# Substitutions in an antibody Fv against a YopX protein domain-containing protein

Target, a YopX protein domain-containing protein: MKGDYVKLSEILIGYEKGMYKDGDVFLYQNDTSMQAMLQFGDLVWRDDQVAVSCKNISRDIWAYKERLKNPARYSS

Starting Fv, numbered sequentially along each chain: VH: QVQLVQSGAEVKKPGASVKVSCKASGYTFTLYGIHWVRQAPGQGLEWMGRIFPINDDTKYAPRLQDRVTMTRDTSTSTVYMELSSLRSEDTAVYYCARDGNFSLDYWGQGTTVTVSS VL: DVVMTQSPLSLPVTLGQPASISCKSSQSVQLSYGDNSLNWFQQRPGQSPRRLIYWVSNRASGVPDRFSGSGSGTDFTLKISRVEAEDVGVYYCMQNFQYPHTFGQGTRLEIK

Modelled complex:
């Protein structure tokens, strides 16, 4: 749901269950400059494609933004 | 229904501190950030900072960083903003606002703080 | 800090006529992937601010469709297609692109 807050654990479980898909974009703590996208089951930062840390999966809060229609792979 | 209810008006002397509360209801308190914004009489809005209750993460405006502290009490769903070393220019209405749906979606009623000798 | 500059600062408008408010930022508030982190708020006399627009052009729930936003980069506009008496108040743009978040100085809309 656009603008809904979810824990990182819920994003990962949601991907496994098909609720979230590749191309889903999330904002860390509603910070517009800290966006991550699901890419092959990993949540990766949009700026540098580095995987988001899983150290705080129950305390990291993300806001669902949108699903991109054509989630392009970003070169490394 | 989302509601932010703030503590009552305060009158303070220069050099004192003030602590304003903001009690949240109608949503899951720990999942949303709370920002503080103040407005001096006849002036515009000034962002002061924000706290994210689940992990106590804070960001403060650099102009206020040495004097502002934001805390929360998850058992009462309440955020606090404390401003120390008060000056007459700190006279303002202080608002709390919820950080939801990509910006400040719900606002408290405001708390007037008057700093006078 | 990103400085947000509004114009005009005072906007007298005849009822039923359009109004337009400009907001310019001292640097781009557009992210590398295209989003612009620009919001509009309304403050009616004696009331708390209320959100009108987020992400440049998205109306908040309960905001009438006579309000619209546009722009990108450094130049943004809030438009009211037909001003009503209840629209009297001060309008603020705000960037949440980077900390500290900053507001424009406000535009006071009045009925003449």
């Amino acid at each position: 749901m656009k603008g809904d807050y979810v824990k990182l654990s819920e994003i990962l479980i949601g991907y496994e269950k098909g609720m979230y898909k590749d191309g889903d974009v999330f904002l860390y703590q509603n910070d517009t400059s800290m966006q991550a996208m699901l890419q092959f089951g990993d949540l990766v930062w949009r700026d540098d494609q580095v995987a988001v840390s899983c150290k705080n999966i129950s305390r990291d809060i993300w806001a669902y933004k949108e699903r991109l229609k054509n989630p392009a792979r970003y070169s490394s | 229904q989302v509601q932010l209810v703030q503590s009552g008006a305060e009158v303070k002397k220069p050099g004192a501190s003030v602590k304003v509360s903001c009690k949240a209801s109608g949503y899951t308190f720990t999942l949303y950030g709370i920002h503080w914004v103040r407005q001096a009489p006849g002036q515009g809005l000034e962002w002061m900072g924000r706290i994210f209750p689940i992990n106590d993460d804070t960001k403060y405006a650099p102009r206020l960083q040495d004097r502002v502290t934001m805390t929360r009490d998850t058992s009462t769903s309440t955020v606090y903003m404390e401003l120390s070393s008060l000056r007459s220019e700190d006279t303002a209405v202080y608002y709390c606002a919820r950080d939801g749906n990509f910006s400040l979606d719900y606002w408290g009623q405001g708390t007037t703080v008057t700093v006078s000798s | 800090d990103v400085v947000m500059t509004q114009s005009p600062l005072s906007l007298p408008v005849t009822l039923g006529q359009p109004a337009s408010i400009s907001c310019k930022s001292s640097q781009s508030v557009q992210l590398s992937y295209g989003d612009n982190s620009l919001n509009w708020f309304q403050q009616r006399p004696g009331q708390s601010p209320r959100r009108l627009i987020y992400w440049v052009s998205n109306r908040a729930s309960g905001v009438p469709d006579r309000f619209s936003g546009s722009g990108s980069g450094t130049d943004f506009t809030l438009k009211i297609s037909r001003v009503e008496a209840e629209d009297v108040g001060v309008y603020y743009c705000m960037q949440n692109f980077q900390y500290p978040h900053t507001f424009g100085q406000g535009t006071r809309l009045e009925i003449k």

Binding was never measured, and all structures and outcomes here are computed predictions.

## Heavy F52->N and I54->T

Swapping in heavy F52->N and I54->T gave a far weaker predicted binder than the starting Fv, which remained the baseline. Heavy F52 had rested against target Y5, Q29 and I61, and heavy I54 against target R59 and I61. Losing hydrophobic surface probably hurt, but the variant could not be placed reliably, and neither substitution was tested alone.

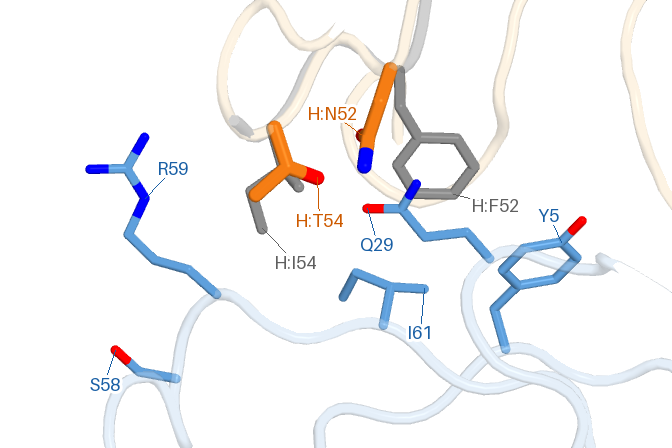
Heavy F52->N and I54->T overlaid on the earlier pose, with old side chains gray, new ones orange and target Y5, Q29, R59 and I61 blue. Here and below, any dashes link polar atoms that lie close in one sampled model; some don't hold up in repeat predictions, and the text doesn't count them.

## Light Y33->S and Y99->H

The binder was changed by light Y33->S and Y99->H, and predicted binding suffered. Light Y33 had packed against target Q35 and R46, while light Y99 only grazed target D31. The first ring may have been the greater loss, though no dependable pose emerged to support this.

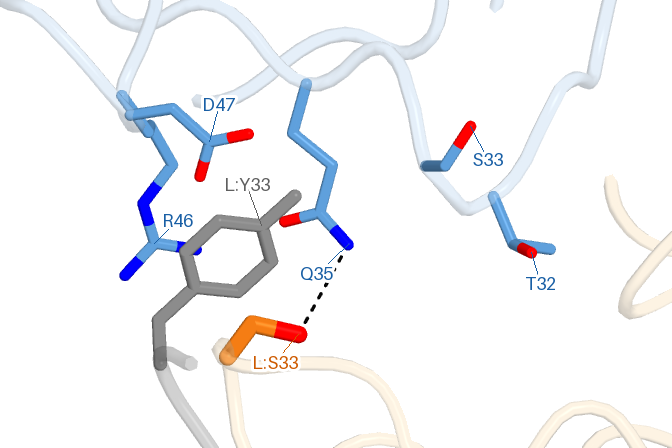
Light Y33->S beside target Q35, R46 and D47.

## Heavy L31->Y

Heavy L31->Y appeared beneficial to predicted binding and was carried forward. Leucine had scarcely reached target Y5 and I61. Tyrosine lay against target Y5, K7 and E10 and hydrogen-bonded to E10, suggesting that its longer reach and hydroxyl tip suited this partly polar patch.

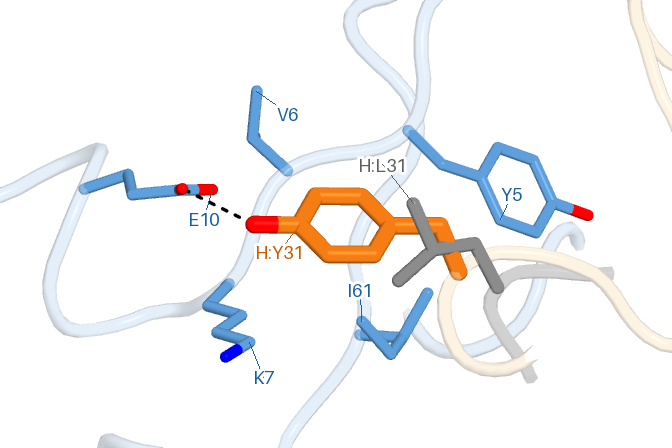
Heavy L31->Y beside target Y5, K7 and E10.

## Heavy Y31->W and D57->S

Once heavy Y31->W and D57->S were introduced, the Fv was predicted to bind far more loosely. The replaced residues had hydrogen-bonded to target E10 and Q29, respectively. Either bond may have mattered, but the variant's pose was too uncertain to interpret.

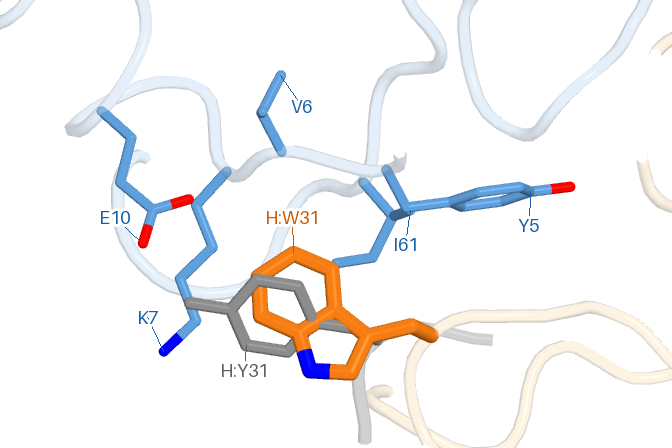
Heavy Y31->W near target Y5, K7 and E10.

## Light S37->Y and F97->H

With light S37->Y and F97->H in place, the modelled Fv engaged the target better than the baseline did. Light 37 traded a hydrogen bond to target T32 for packing there and a bond to target Q35. Light 97, previously just brushing T32, gained a backbone hydrogen bond to it. Both substitutions were kept, with their separate contributions unresolved.

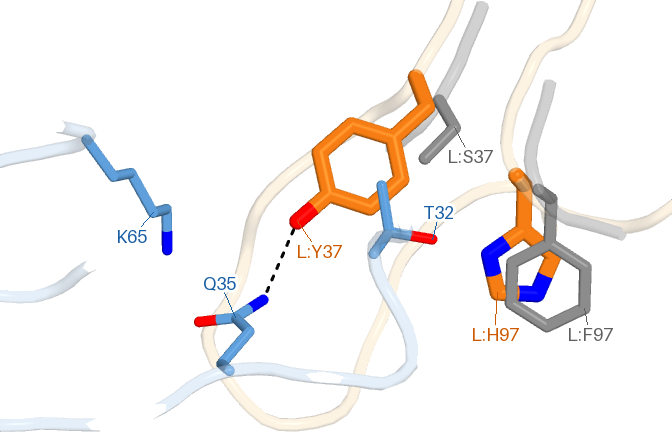
Light S37->Y and F97->H with target T32, Q35 and K65.

## Heavy F102->W

Swapping in heavy F102->W left a weaker predicted binder. Phenylalanine had nestled among target K2, G3, L27 and K65, with a backbone hydrogen bond to target N30. Tryptophan retained only the packing against G3, so its larger ring apparently fitted poorly.

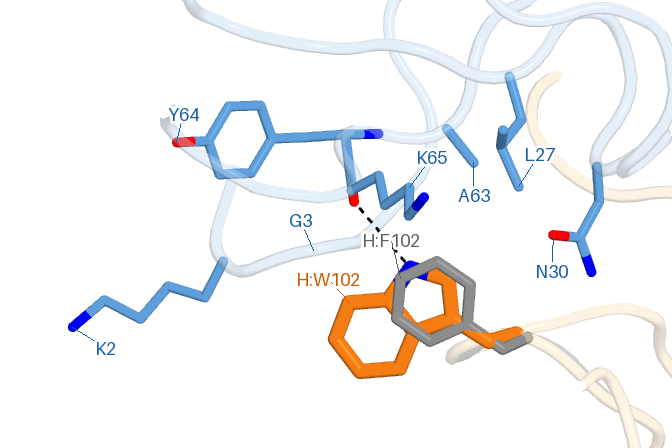
Heavy F102->W among target K2, G3, L27 and K65.

## Heavy F102->M

The next substitution, heavy F102->M, impaired predicted binding. Methionine merely skimmed target L27 and N30, and light W55 lost its packing against target K65. A flexible hydrophobic chain seemed unable to replace the flat ring.

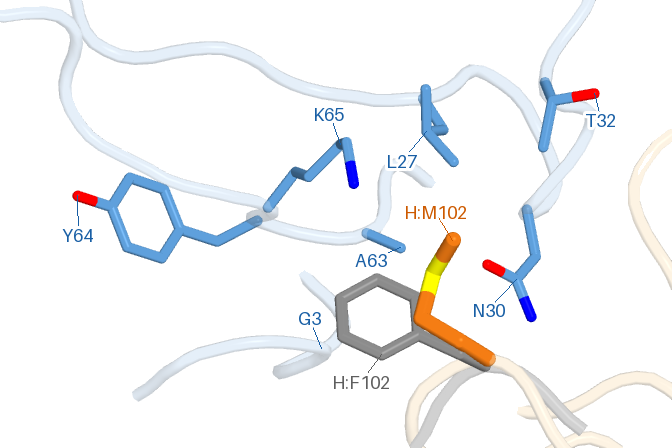
Heavy F102->M near target L27, N30 and K65.

## Light Y37->Q

Light Y37->Q appeared inconsequential for predicted binding, and the baseline kept tyrosine. Glutamine still packed against target T32 but hydrogen-bonded to it instead of target Q35. Light D35 picked up a bond to Q35 while light H97 lost its bond to T32, so gains and losses may have cancelled.

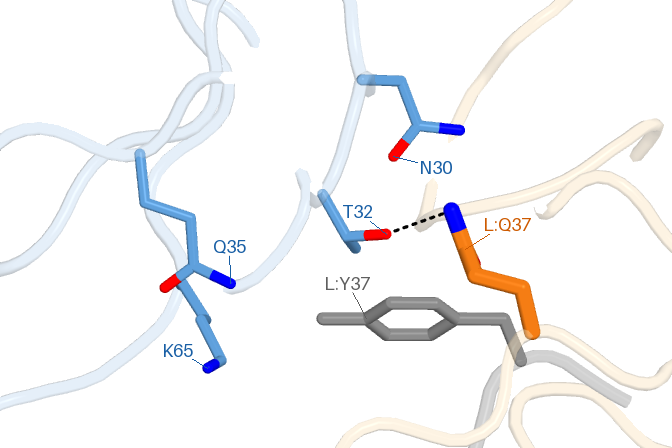
Light Y37->Q beside target T32 and Q35.

## Heavy N101->D

Once it carried heavy N101->D, the Fv was predicted to bind far more loosely. Asparagine had made only glancing contact with target K2, G3 and D4. Aspartate grazed target Y5 instead, and heavy Y31 lost its hold on target E10. Repulsion from target D4 may have shifted the interface, although the sparse local contacts did not establish a cause.

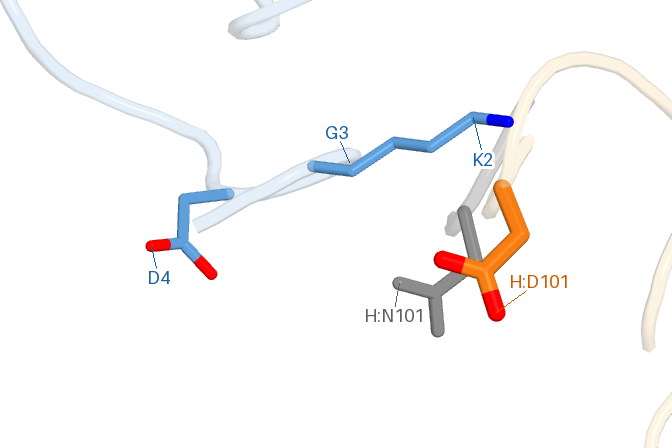
Heavy N101->D near target K2, G3 and D4.

## Light Y33->L

With light Y33->L in place, modelled engagement was worse than the baseline's. Tyrosine had packed against target Q35 and R46 and hydrogen-bonded to target D47 and the R46 backbone. Leucine, whose side chain cannot form such bonds, settled against target Y74 instead.

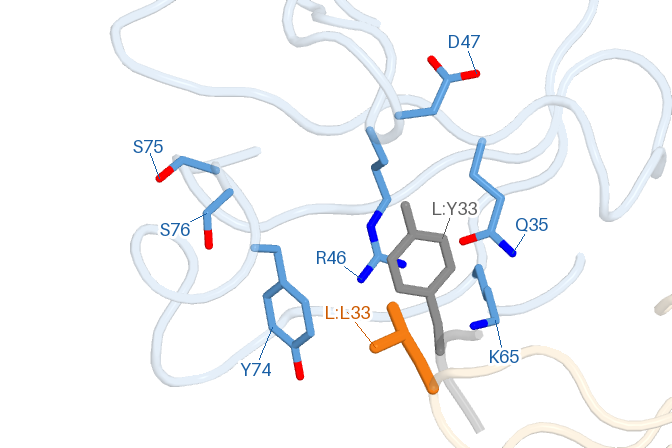
Light Y33->L with target Q35, R46, D47 and Y74.

## Heavy F102->E

Swapping in heavy F102->E weakened predicted binding. Glutamate made no lasting target contact, although target K2 and K65 offered opposite charges. This site seemed to reward a ring lying against target L27 and the lysines more than it rewarded charge pairing.

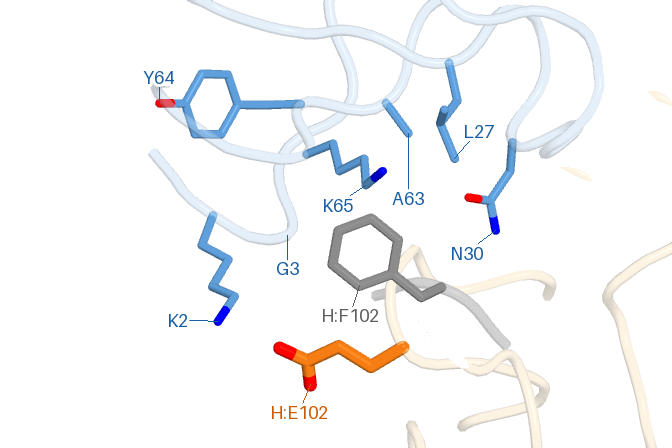
Heavy F102->E among target K2, L27 and K65.

## Heavy I54->Q and light H97->N

The binder was changed by heavy I54->Q and light H97->N, and a large predicted impairment followed. Glutamine stayed against target R59 and I61 but lost target K7, while asparagine gave up the backbone hydrogen bond to target T32. Heavy Y31 also lost target E10. Neither substitution could be blamed alone.

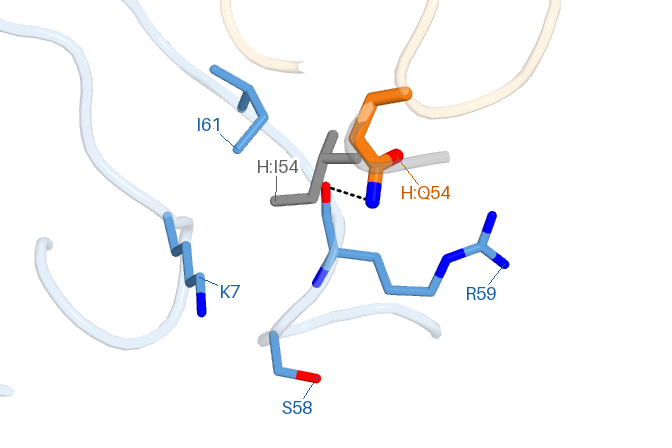
Heavy I54->Q beside target K7, R59 and I61.

## Heavy Y31->D

Heavy Y31->D appeared highly detrimental to predicted binding. Tyrosine's packing against target Y5, K7, E10 and I61 dwindled to faint contact with Y5 and I61, and its hydrogen bond vanished. Aspartate was probably too short, and E10 may also have repelled it.

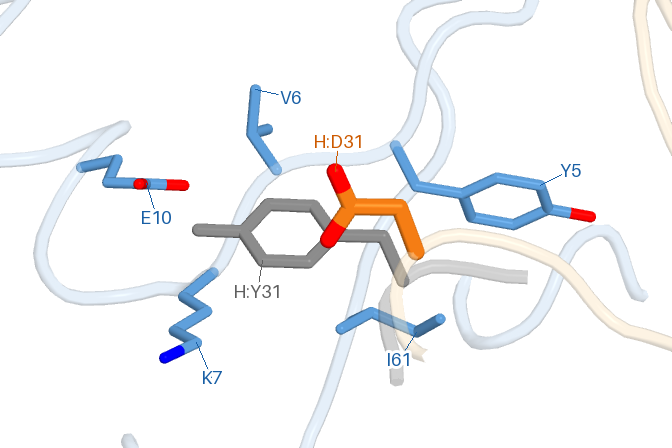
Heavy Y31->D near target Y5, E10 and I61.

## Light L31->D

Once light L31->D was introduced, the Fv was predicted to bind more tightly, and this variant became the baseline. Leucine had leaned on target T32, whereas aspartate hydrogen-bonded to target Q35 and formed a salt bridge with target K65. Light Y37 also gained a bond to K65, suggesting that a polar network around this lysine outweighed the lost packing.

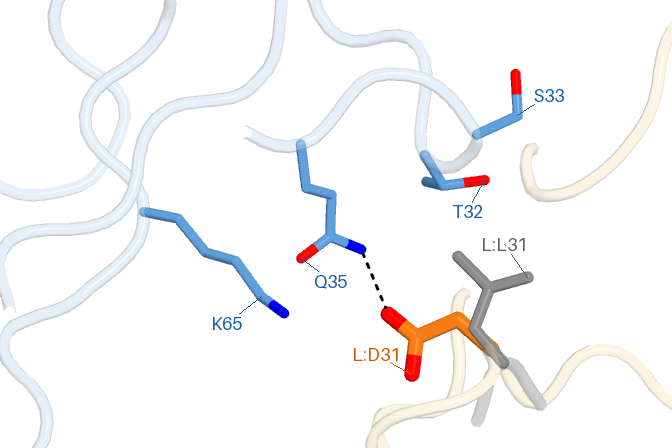
Light L31->D with target T32, Q35 and K65.

## Light N96->T

With light N96->T in place, the modelled Fv engaged the target less well than the new baseline did. Asparagine had only brushed target N30 and T32, and threonine brushed T32 alone. The cost may have been indirect, since heavy F102 lost its backbone hydrogen bond to N30.

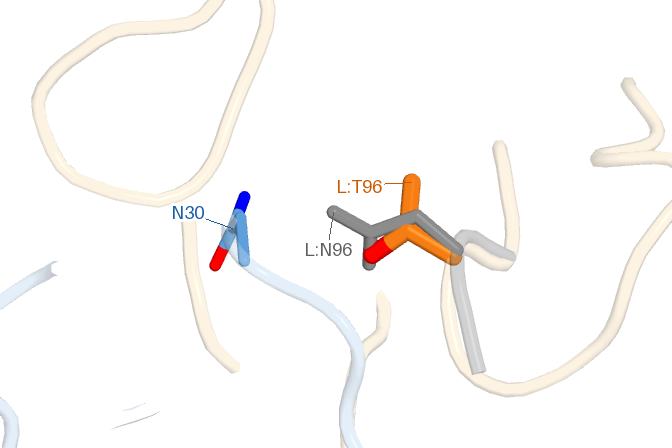
Light N96->T beside target N30.

## Light Y33->N and H97->Y

Swapping in light Y33->N and H97->Y produced a weaker predicted binder. Light 33 exchanged packing against target Q35 and R46 for hydrogen bonds. Light 97 kept its backbone bond to target T32 but traded its other bond there for packing. Either exchange could have been responsible.

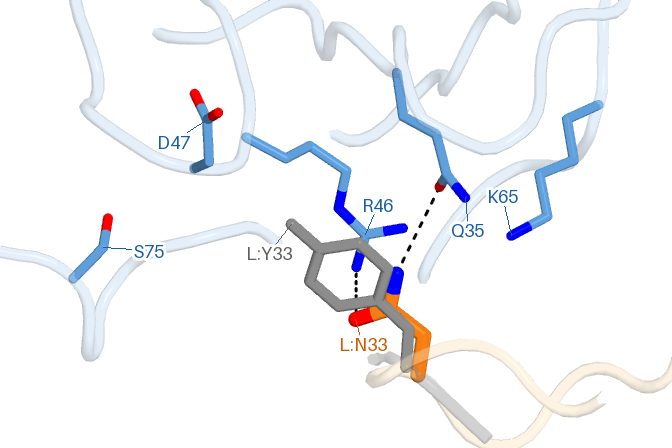
Light Y33->N near target Q35 and R46.

## Heavy D99->W

The binder was changed by heavy D99->W, and predicted binding fell sharply. Aspartate had hydrogen-bonded to target Y5 and N30, whereas tryptophan only packed against N30. Heavy F52 also came away from target Y5 and I61, as though the added bulk had displaced its neighbors.

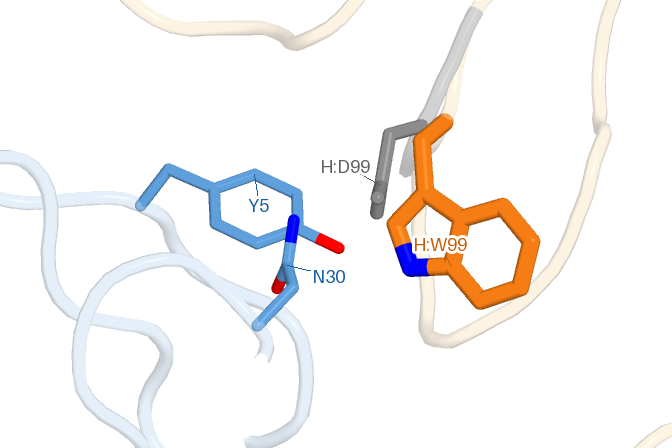
Heavy D99->W with target Y5 and N30.

## Light Y37->N

Light Y37->N appeared detrimental to predicted binding. Asparagine packed against and bonded to target T32 but lacked tyrosine's bond to target K65, and heavy F52 lost packing against target Y5 and I61. Glutamine had perhaps been tolerated here because it is longer, or because that earlier baseline had no such K65 bond to lose.

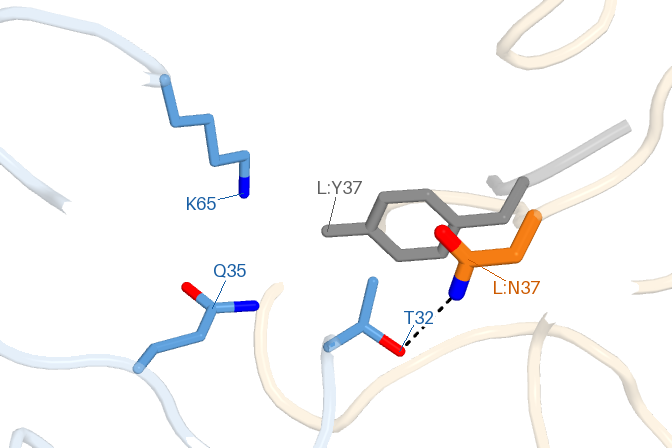
Light Y37->N beside target T32, Q35 and K65.

## The final design

The best design combined heavy L31->Y with light L31->D, S37->Y and F97->H, and was predicted to bind far better than the starting Fv, with a confidently modelled interface.

Final sequence: VH: QVQLVQSGAEVKKPGASVKVSCKASGYTFTYYGIHWVRQAPGQGLEWMGRIFPINDDTKYAPRLQDRVTMTRDTSTSTVYMELSSLRSEDTAVYYCARDGNFSLDYWGQGTTVTVSS VL: DVVMTQSPLSLPVTLGQPASISCKSSQSVQDSYGDNYLNWFQQRPGQSPRRLIYWVSNRASGVPDRFSGSGSGTDFTLKISRVEAEDVGVYYCMQNHQYPHTFGQGTRLEIK

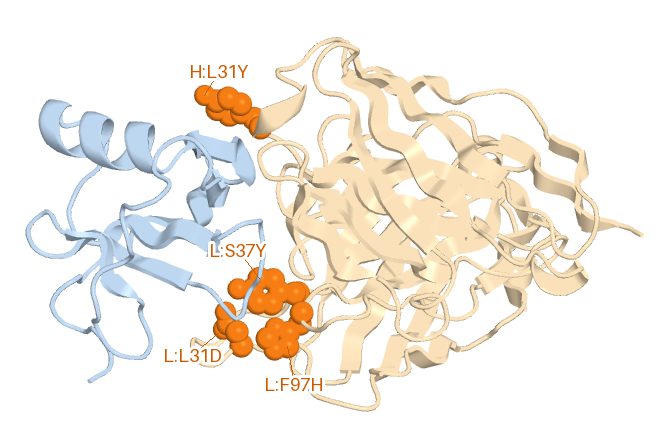
The final complex, with the target pale blue, the binder pale orange and side chains that differ from the start as orange spheres.

## What the target wanted from a binder

On the heavy chain, the predictions favored aromatic rings of a particular size: tyrosine at 31, spanning target Y5, K7 and E10, and phenylalanine at 102, among target K2, G3, L27, Y64 and K65. Compact polar residues suited heavy 99 (aspartate) and 101 (asparagine). Hydrophobic heavy F52 and I54 around target I61, and heavy D57 bonded to target Q29, also seemed worth keeping, though they were changed only in pairs.

On the light chain, the predictions favored aspartate at 31 facing target Q35 and K65, tyrosine at 33 against target Q35 and R46, and asparagine at 96. Light Y37 and H97 helped as a pair around target T32, although glutamine matched tyrosine at 37 on an earlier baseline.

The predictions disfavored tryptophan at heavy 99 or 102, nonaromatic replacements for heavy Y31, heavy F102 or light Y33, and acidic residues at heavy 31, 101 or 102. A nearby target lysine was not enough to justify a negative charge, which helped only where it formed a salt bridge in the model.